Target, an actin-binding ADF family protein from Streptomyces: MSSSASIHEGVPEAGRGIKTEHAYRFVTFKFTDDLEQIVVEEKGEREVTYDAFVAALPQDQVRFALYDFETTTADDRSIAKIVLIAWTPDSAPLKEKMLLASSREALKDALGIAGSIEIQATHTHEIGRKAIEDQVLDSSRD

Starting minibinder, 65 residues: QEFFFREDLRELAYQILRNYRFPNREAIREFLYEFLQEFREFIGFGEEDRRELEAFREVFEEYLQ

The two are predicted to dock like this:
């Protein structure tokens, strides 16, 4: 077993698609079955709601996801922030949890998201819409 | 499944404790025990692998003090 997975070349491309091109509402990433690589799983359309995104997360596997979260500040400004979600459900295999931890920095480097909002969640209530919105608003500074 | 480690398991343990959020100390202990149990089931495990597992365990136990 390798202590970290390599990053498939499609990962930086999907990252640019969501960060720069605003082509997707979210992008999910998974480990290949042999646990050697992180690959793009899904590129979600802009019309997908946050709640639908969360509801689709698997209960027995880890995932990384980028989500383009939009909201409005108290002073009526529209903002959008890219949020990195590390999804680690209790039923996920130990090896996937290990590789998520050891590969997180390499993934962030490949995606160019140092300093972005990051959340790890084991249960969907930990990444409910209000929880994410609060962090996005808190990170939004003048 | 072969456990040929190309990296220091001590360093892996530090990475996990740094990059993986555990809800409480009990969850950390459970993670460690699950890891050790999985490796104990591997027949033919060499001496170098045993030393690496002990290093992994030491990092977790030190963290849990």
């Amino acid at each position: 077993m390798s202590s970290s997975a390599s990053i498939h070349e499609g990962v930086p491309e999907a990252g640019r698609g969501i960060k720069t091109e605003h082509a997707y509402r979210f992008v999910t990433f998974k480990f290949t079955d042999d646990l050697e690589q992180i690959v793009v799983e899904e590129k979600g359309e802009r019309e997908v709601t946050y709640d639908a995104f969360v509801a689709a997360l698997p209960q027995d596997q880890v995932r990384f996801a980028l989500y383009d979260f939009e909201t409005t500040t108290a002073d009526d400004r529209s903002i959008a922030k890219i949020v990195l979600i590390a999804w680690t459900p209790d039923s996920a295999p130990l090896k996937e949890k290990m590789l998520l931890a050891s590969s997180r920095e390499a993934l962030k480097d490949a995606l160019g998201i140092a300093g972005s909002i990051e959340i790890q969640a084991t249960h969907t209530h930990e990444i409910g819409r209000k929880a994410i919105e609060d962090q996005v608003l808190d990170s939004s500074r003048d | 499944q072969e456990f040929f480690f190309r990296e220091d398991l001590r360093e892996l343990a530090y990475q996990i404790l740094r990059n993986y959020r555990f809800p409480n100390r009990e969850a950390i202990r459970e993670f460690l025990y699950e890891f050790l149990q999985e490796f104990r089931e591997f027949i033919g495990f060499g001496e170098e692998d045993r030393r690496e597992l002990e290093a992994f365990r030491e990092v977790f136990e030190e963290y849990l003090q």

All structures and binding effects described here are computed predictions, not laboratory measurements.

## Mutant 1: L12A

L12A binding outlook, as predicted: likely negative. In the starting design, which serves as the parent sequence, L12 of helix 1 rests against target S3. With alanine there, the binder cannot be placed reliably. The methyl group may be too small to fill the space that leucine occupies.

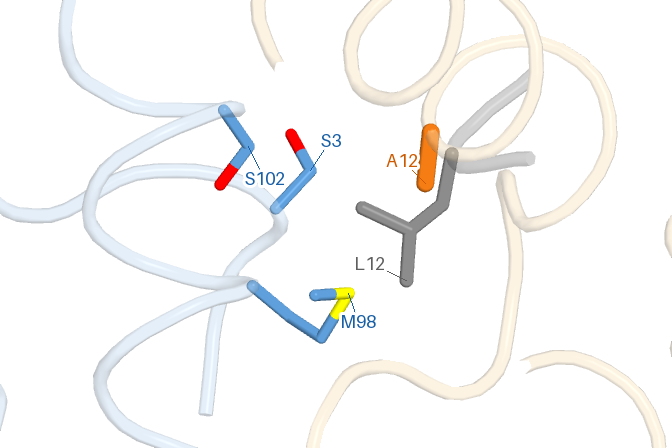
L12A, with the old side chain in gray, the new one in orange and target S3, M98 and S102 in blue. In every panel, a dashed line is a polar contact in that particular model; the description keeps to bonds found in a majority of the models.

## Mutant 2: R21N

Computed for R21N: weaker binding to the target. Binder loop residue R21 lies against target Q120, makes hydrogen bonds with it and forms a salt bridge with target E126. Asparagine lacks arginine's reach and charge, which may be why the mutant has no convincing bound position.

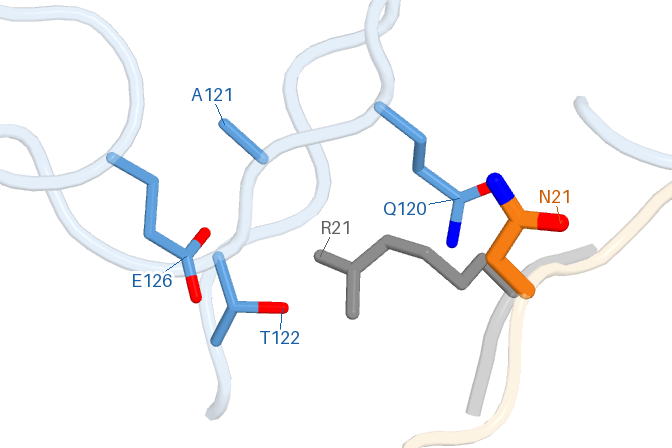
R21N beside target Q120, A121, T122 and E126.

## Mutant 3: R21T

The R21T variant probably binds less strongly, according to the prediction. Its placement is again uncertain. Threonine keeps the backbone groups of the binder loop, as asparagine does, so both results suggest that the long, positive side chain itself contributes near target Q120 and E126.

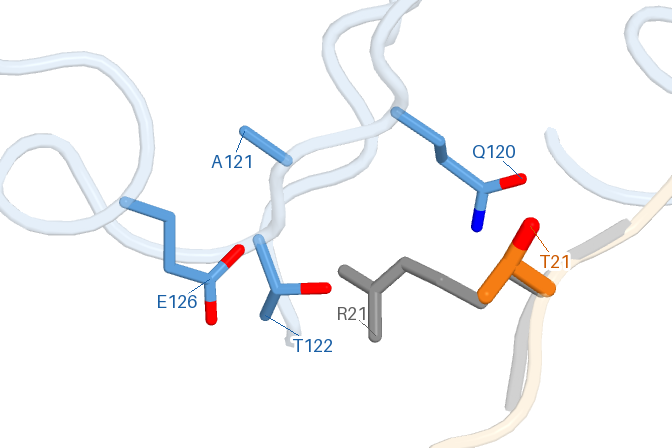
R21T with target Q120, A121, T122 and E126.

## Mutant 4: F4T+F31L

F4T+F31L in the binder is expected to lower affinity for the target. In the parent sequence, loop residue F4 only grazes target M1, while F31 of helix 2 sits on target L94 and M98. The mutant gives no dependable complex. Poorer coverage of that hydrophobic patch is a plausible cause, but the two changes cannot be separated.

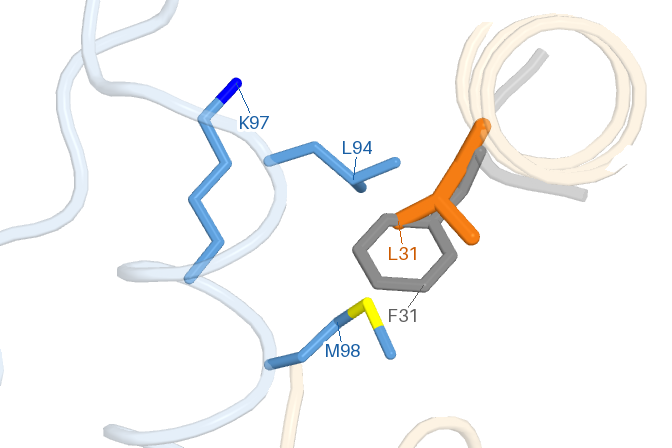
F31L near target L94, K97 and M98.

## Mutant 5: Q15D+F42A

Predicted binding outlook for Q15D+F42A: likely negative. Binder Q15, in helix 1, brushes target A101 and S102, and binder loop residue F42 has no lasting target contact. The mutant's position on the target is unresolved, and these sparse contacts do not explain why.

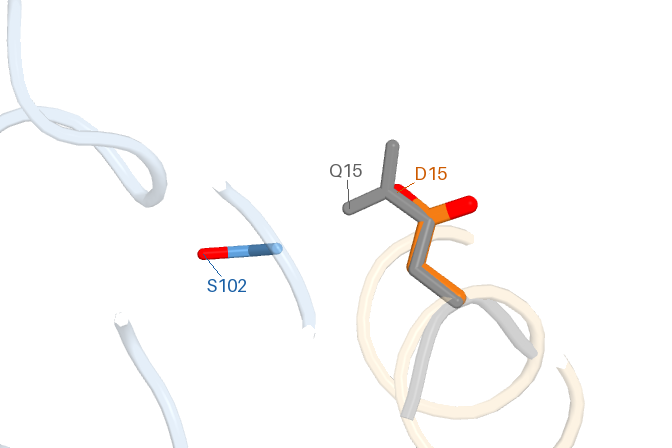
Q15D next to target S102.

## Mutant 6: E52G

Computed for E52G: tighter binding to the target. Position 52, in binder helix 3, makes no consistent target contact as either glutamate or glycine. Elsewhere, binder F39 gains packing against target K95. The effect therefore seems indirect, perhaps a small shift in how the helices sit. E52G joins the parent sequence.

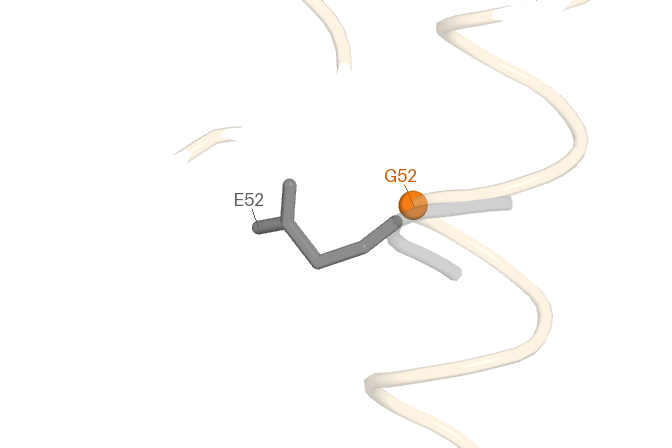
E52G, with no target residue close enough to draw.

## Mutant 7: E34A

As modelled, the E34A variant probably binds more strongly. Position 34 of binder helix 2 skims target L94 both before and after, so contacts alone do not account for the gain. A small nonpolar group may be a better neighbour for leucine than a carboxylate, and alanine also favors helix formation. E34A is carried forward.

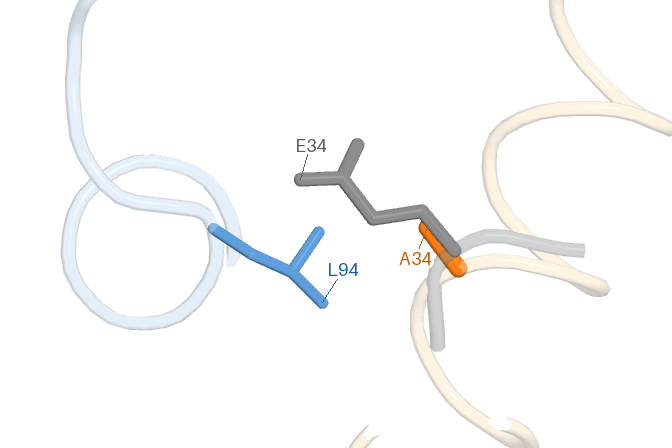
E34A beside target L94.

## Mutant 8: Y20N

Y20N in the binder is expected to lower affinity sharply. Y20, in the loop after helix 1, nestles among target T88, K97, A101 and Q120. With asparagine, no trustworthy bound arrangement emerges. A small amide probably cannot replace the broad ring that spans the target's helix, loop and strand here.

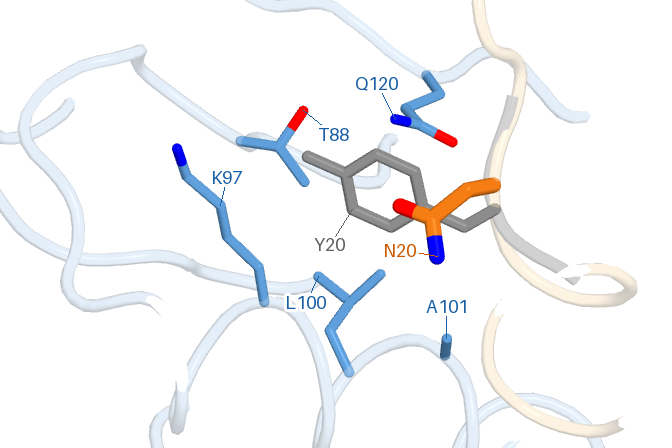
Y20N overlaid on the parent sequence's pose, with target T88, K97, A101 and Q120.

## Mutant 9: E2L+N19R

E2L+N19R binding outlook, as computed: strongly negative. Binder loop residue E2 has only a glancing contact with target M1. Binder N19, at the end of helix 1, lies against target A101 and hydrogen-bonds to its backbone, while its own backbone bonds to target R104. The mutant cannot be positioned with confidence. Arginine may be too long for this close polar fit, although E2L could share the blame.

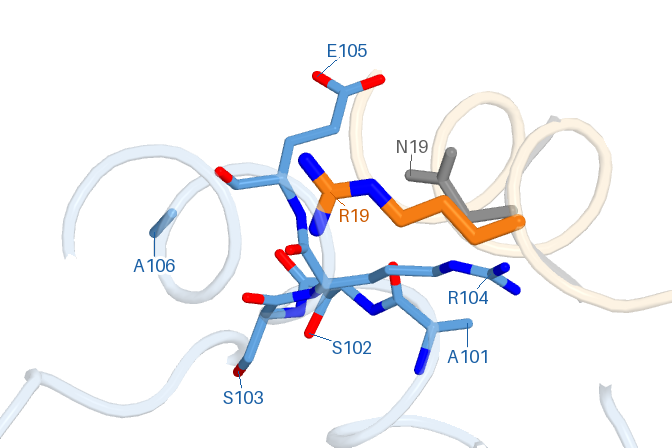
N19R overlaid on the parent sequence's pose, with target A101 through A106.

## Mutant 10: Y20H

Computed for Y20H: much weaker binding to the target. Histidine keeps an aromatic ring in the binder loop, yet the complex again becomes uncertain. The site formed by target T88, K97, A101 and Q120 appears to need more than aromaticity, perhaps the larger nonpolar face of tyrosine.

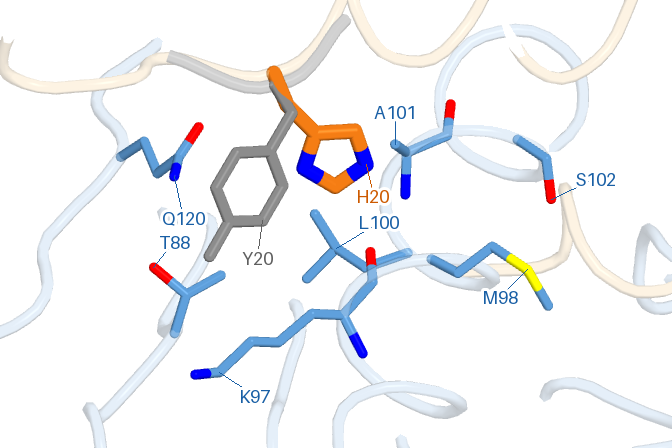
Y20H overlaid on the parent sequence's pose, with target T88, K97, A101 and Q120.

## Mutant 11: Q15D+N19F

The Q15D+N19F variant is predicted to bind less strongly. In binder helix 1, position 15 trades packing against target S102 for a faint touch on A101. Binder F19 reaches target A86, L100, R104 and Q120, but the hydrogen bonds of N19 disappear.

Elsewhere, binder L12 gains contact with target S102, and binder Y20 bonds to the backbone of target K97. Binder F3 leaves target M1 and K95, and binder E7 leaves target S2. The new contacts seemingly fail to repay those lost, though this pair does not isolate either change.

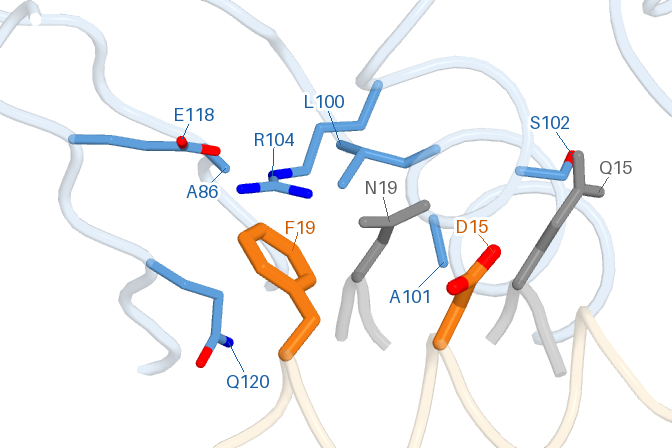
Q15D+N19F among target A86, L100, A101, S102, R104 and Q120.

## Mutant 12: I16V

I16V in the binder is expected to raise affinity for the target. Valine keeps this helix 1 position against target M98 and A101. Binder F31 now also meets target K97, and binder F56 reaches target M98. Trimming one carbon may let the surrounding aromatic rings settle closer to the target helix. I16V enters the parent sequence.

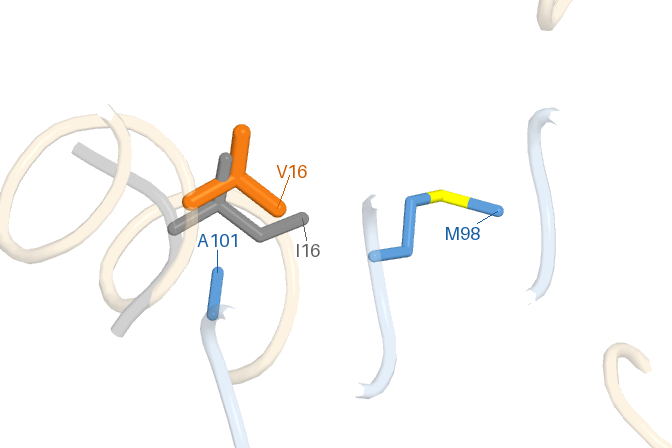
I16V with target M98 and A101.

## Mutant 13: L12S

Modelled binding outlook for L12S: strongly negative. In the current parent sequence, L12 of helix 1 presses against target M98, whereas serine hardly reaches target S3 or M98. Together with L12A, this suggests that the position needs hydrophobic bulk.

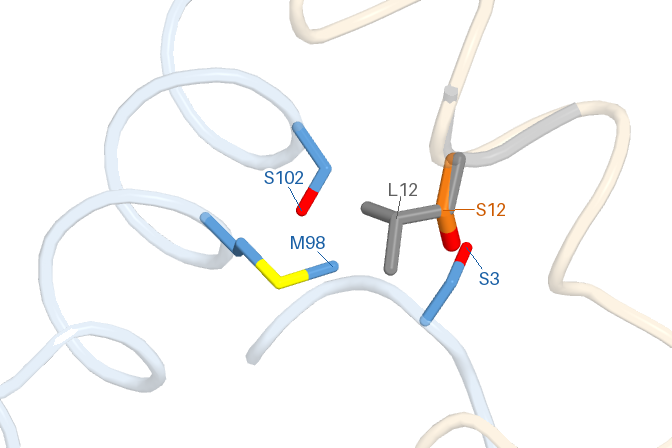
L12S near target S3, M98 and S102.

## Mutant 14: Q15D

Computed for Q15D: essentially unaltered binding to the target. Aspartate in binder helix 1 keeps glutamine's contact with target S102 but loses its hydrogen bond to target S3, which thus seems dispensable. This points toward F42A and N19F as the costly changes in mutants 5 and 11, with the caveat that the parent sequence has since changed. Q15 stays.

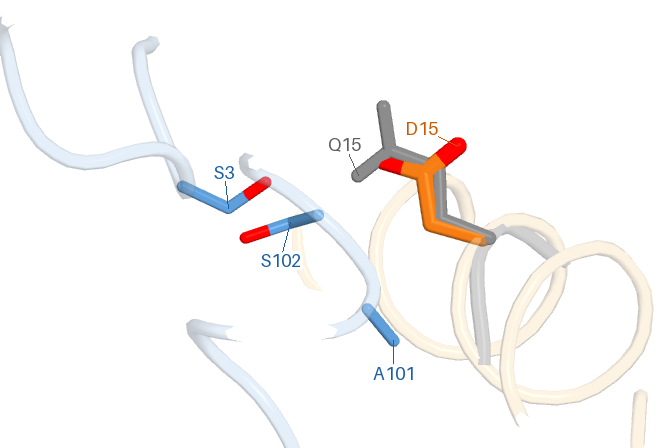
Q15D with target S3, A101 and S102.

## Mutant 15: E7Y

The E7Y variant probably binds more strongly, by prediction. Binder loop residue E7 contacts only target S3. Tyrosine lies across target S2, S3, S4 and L99 and hydrogen-bonds to the backbone of target L35. Binder R6 and D8 both gain backbone-to-backbone hydrogen bonds with target S2, and D8 also meets target M1. The ring may anchor the loop alongside the target's N-terminus. E7Y is carried forward.

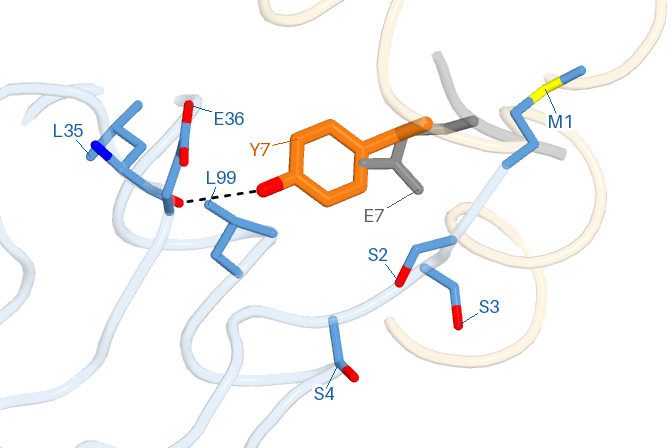
E7Y among target S2, S3, S4, L35 and L99.

## Mutant 16: Y7L+Y63R

Y7L+Y63R in the binder is expected to raise affinity for the target. Binder L7 keeps target S3 and L99 but gives up tyrosine's other contacts, including the hydrogen bond. Position 63, in binder helix 3, has no persistent target contact before or after.

The binder's N-terminal loop finds new partners: E2 forms a salt bridge with target K95, F3 moves from target K95 and M98 to target E36, and F4 takes up target M98. Binder R6 loses its backbone bond to target S2. The smaller leucine may allow a better fit for the whole loop, but Y63R could also contribute. Both changes join the parent sequence.

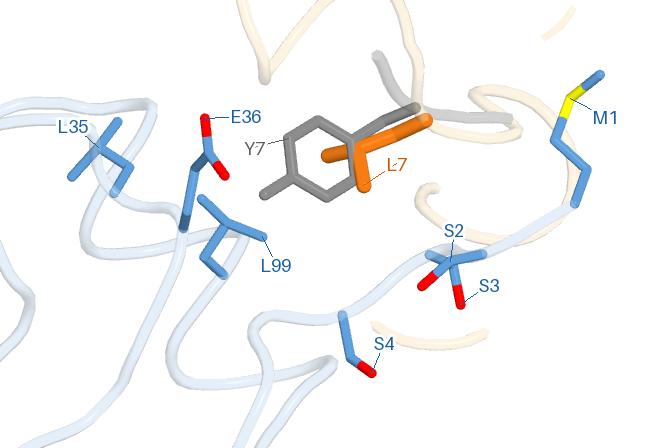
Y7L with target S2, S3, S4, L35, E36 and L99.

## Mutant 17: R6Q+R10E

Predicted binding outlook for R6Q+R10E: likely positive. Binder loop residue R6 has a salt bridge with target E36, which glutamine exchanges for a light touch on target M1. Position 10, in binder helix 1, holds no stable target contact in either form. Binder F35 gains packing against target L94.

The local contacts do not explain the gain. Both changes make the binder more negative, which might suit a surface bearing target K95, K97 and R104, but neither is tested alone. Both are kept.

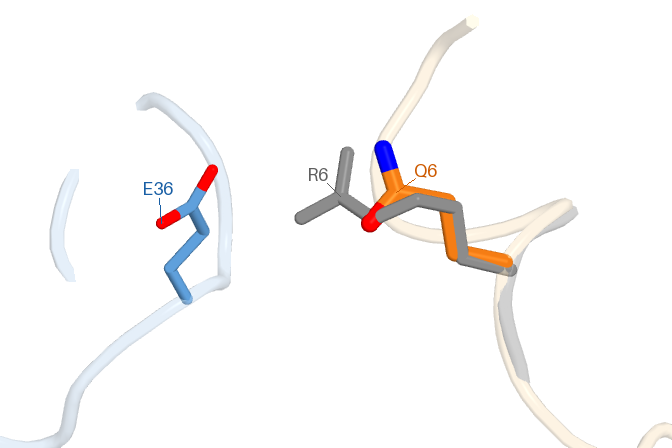
R6Q beside target E36.

## Final design

The best design is mutant 17: QEFFFQLDLEELAYQVLRNYRFPNREAIREFLYAFLQEFREFIGFGEEDRRGLEAFREVFEERLQ

Relative to the start, it carries R6Q+E7L+R10E+I16V+E34A+E52G+Y63R. Its predicted binding is far better, and its interface is modelled with confidence.

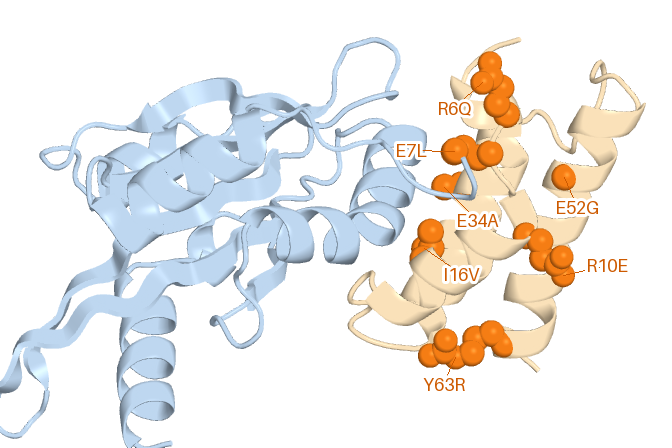
The final complex, with the target in pale blue, the binder in pale orange and side chains that differ from the start as orange spheres.

## What the target wants

The predictions favor hydrophobic coverage of the target helix around L94, M98 and A101, supplied by binder F4, L12, V16, F31, A34, F35 and F56. Size matters by position: leucine does better than alanine or serine at 12, while valine does better than isoleucine at 16. At binder position 34, alanine is preferred to glutamate.

At one edge of this patch, they favor keeping binder N19, Y20 and R21. Position 19 appears to suit a compact amide that bonds to the backbone of target A101, position 20 a large aromatic ring, and position 21 a long, positive side chain beside target Q120. The initial salt bridge to target E126 is not seen in the final complex, so reach may matter as much as charge.

At the other edge, they favor leucine or tyrosine over glutamate at binder position 7, against target S3 and L99. In the best design, binder F3 adds aromatic packing with target L35, E36 and L99, binder E2 pairs with target K95, and the backbone of binder D8 bonds to that of target S2.

The predictions argue against small side chains at binder position 12, smaller polar replacements for Y20 and short neutral ones for R21. Bulky residues at 19 and the changes F4T, F31L and F42A also warrant caution, though each is seen only as part of a pair.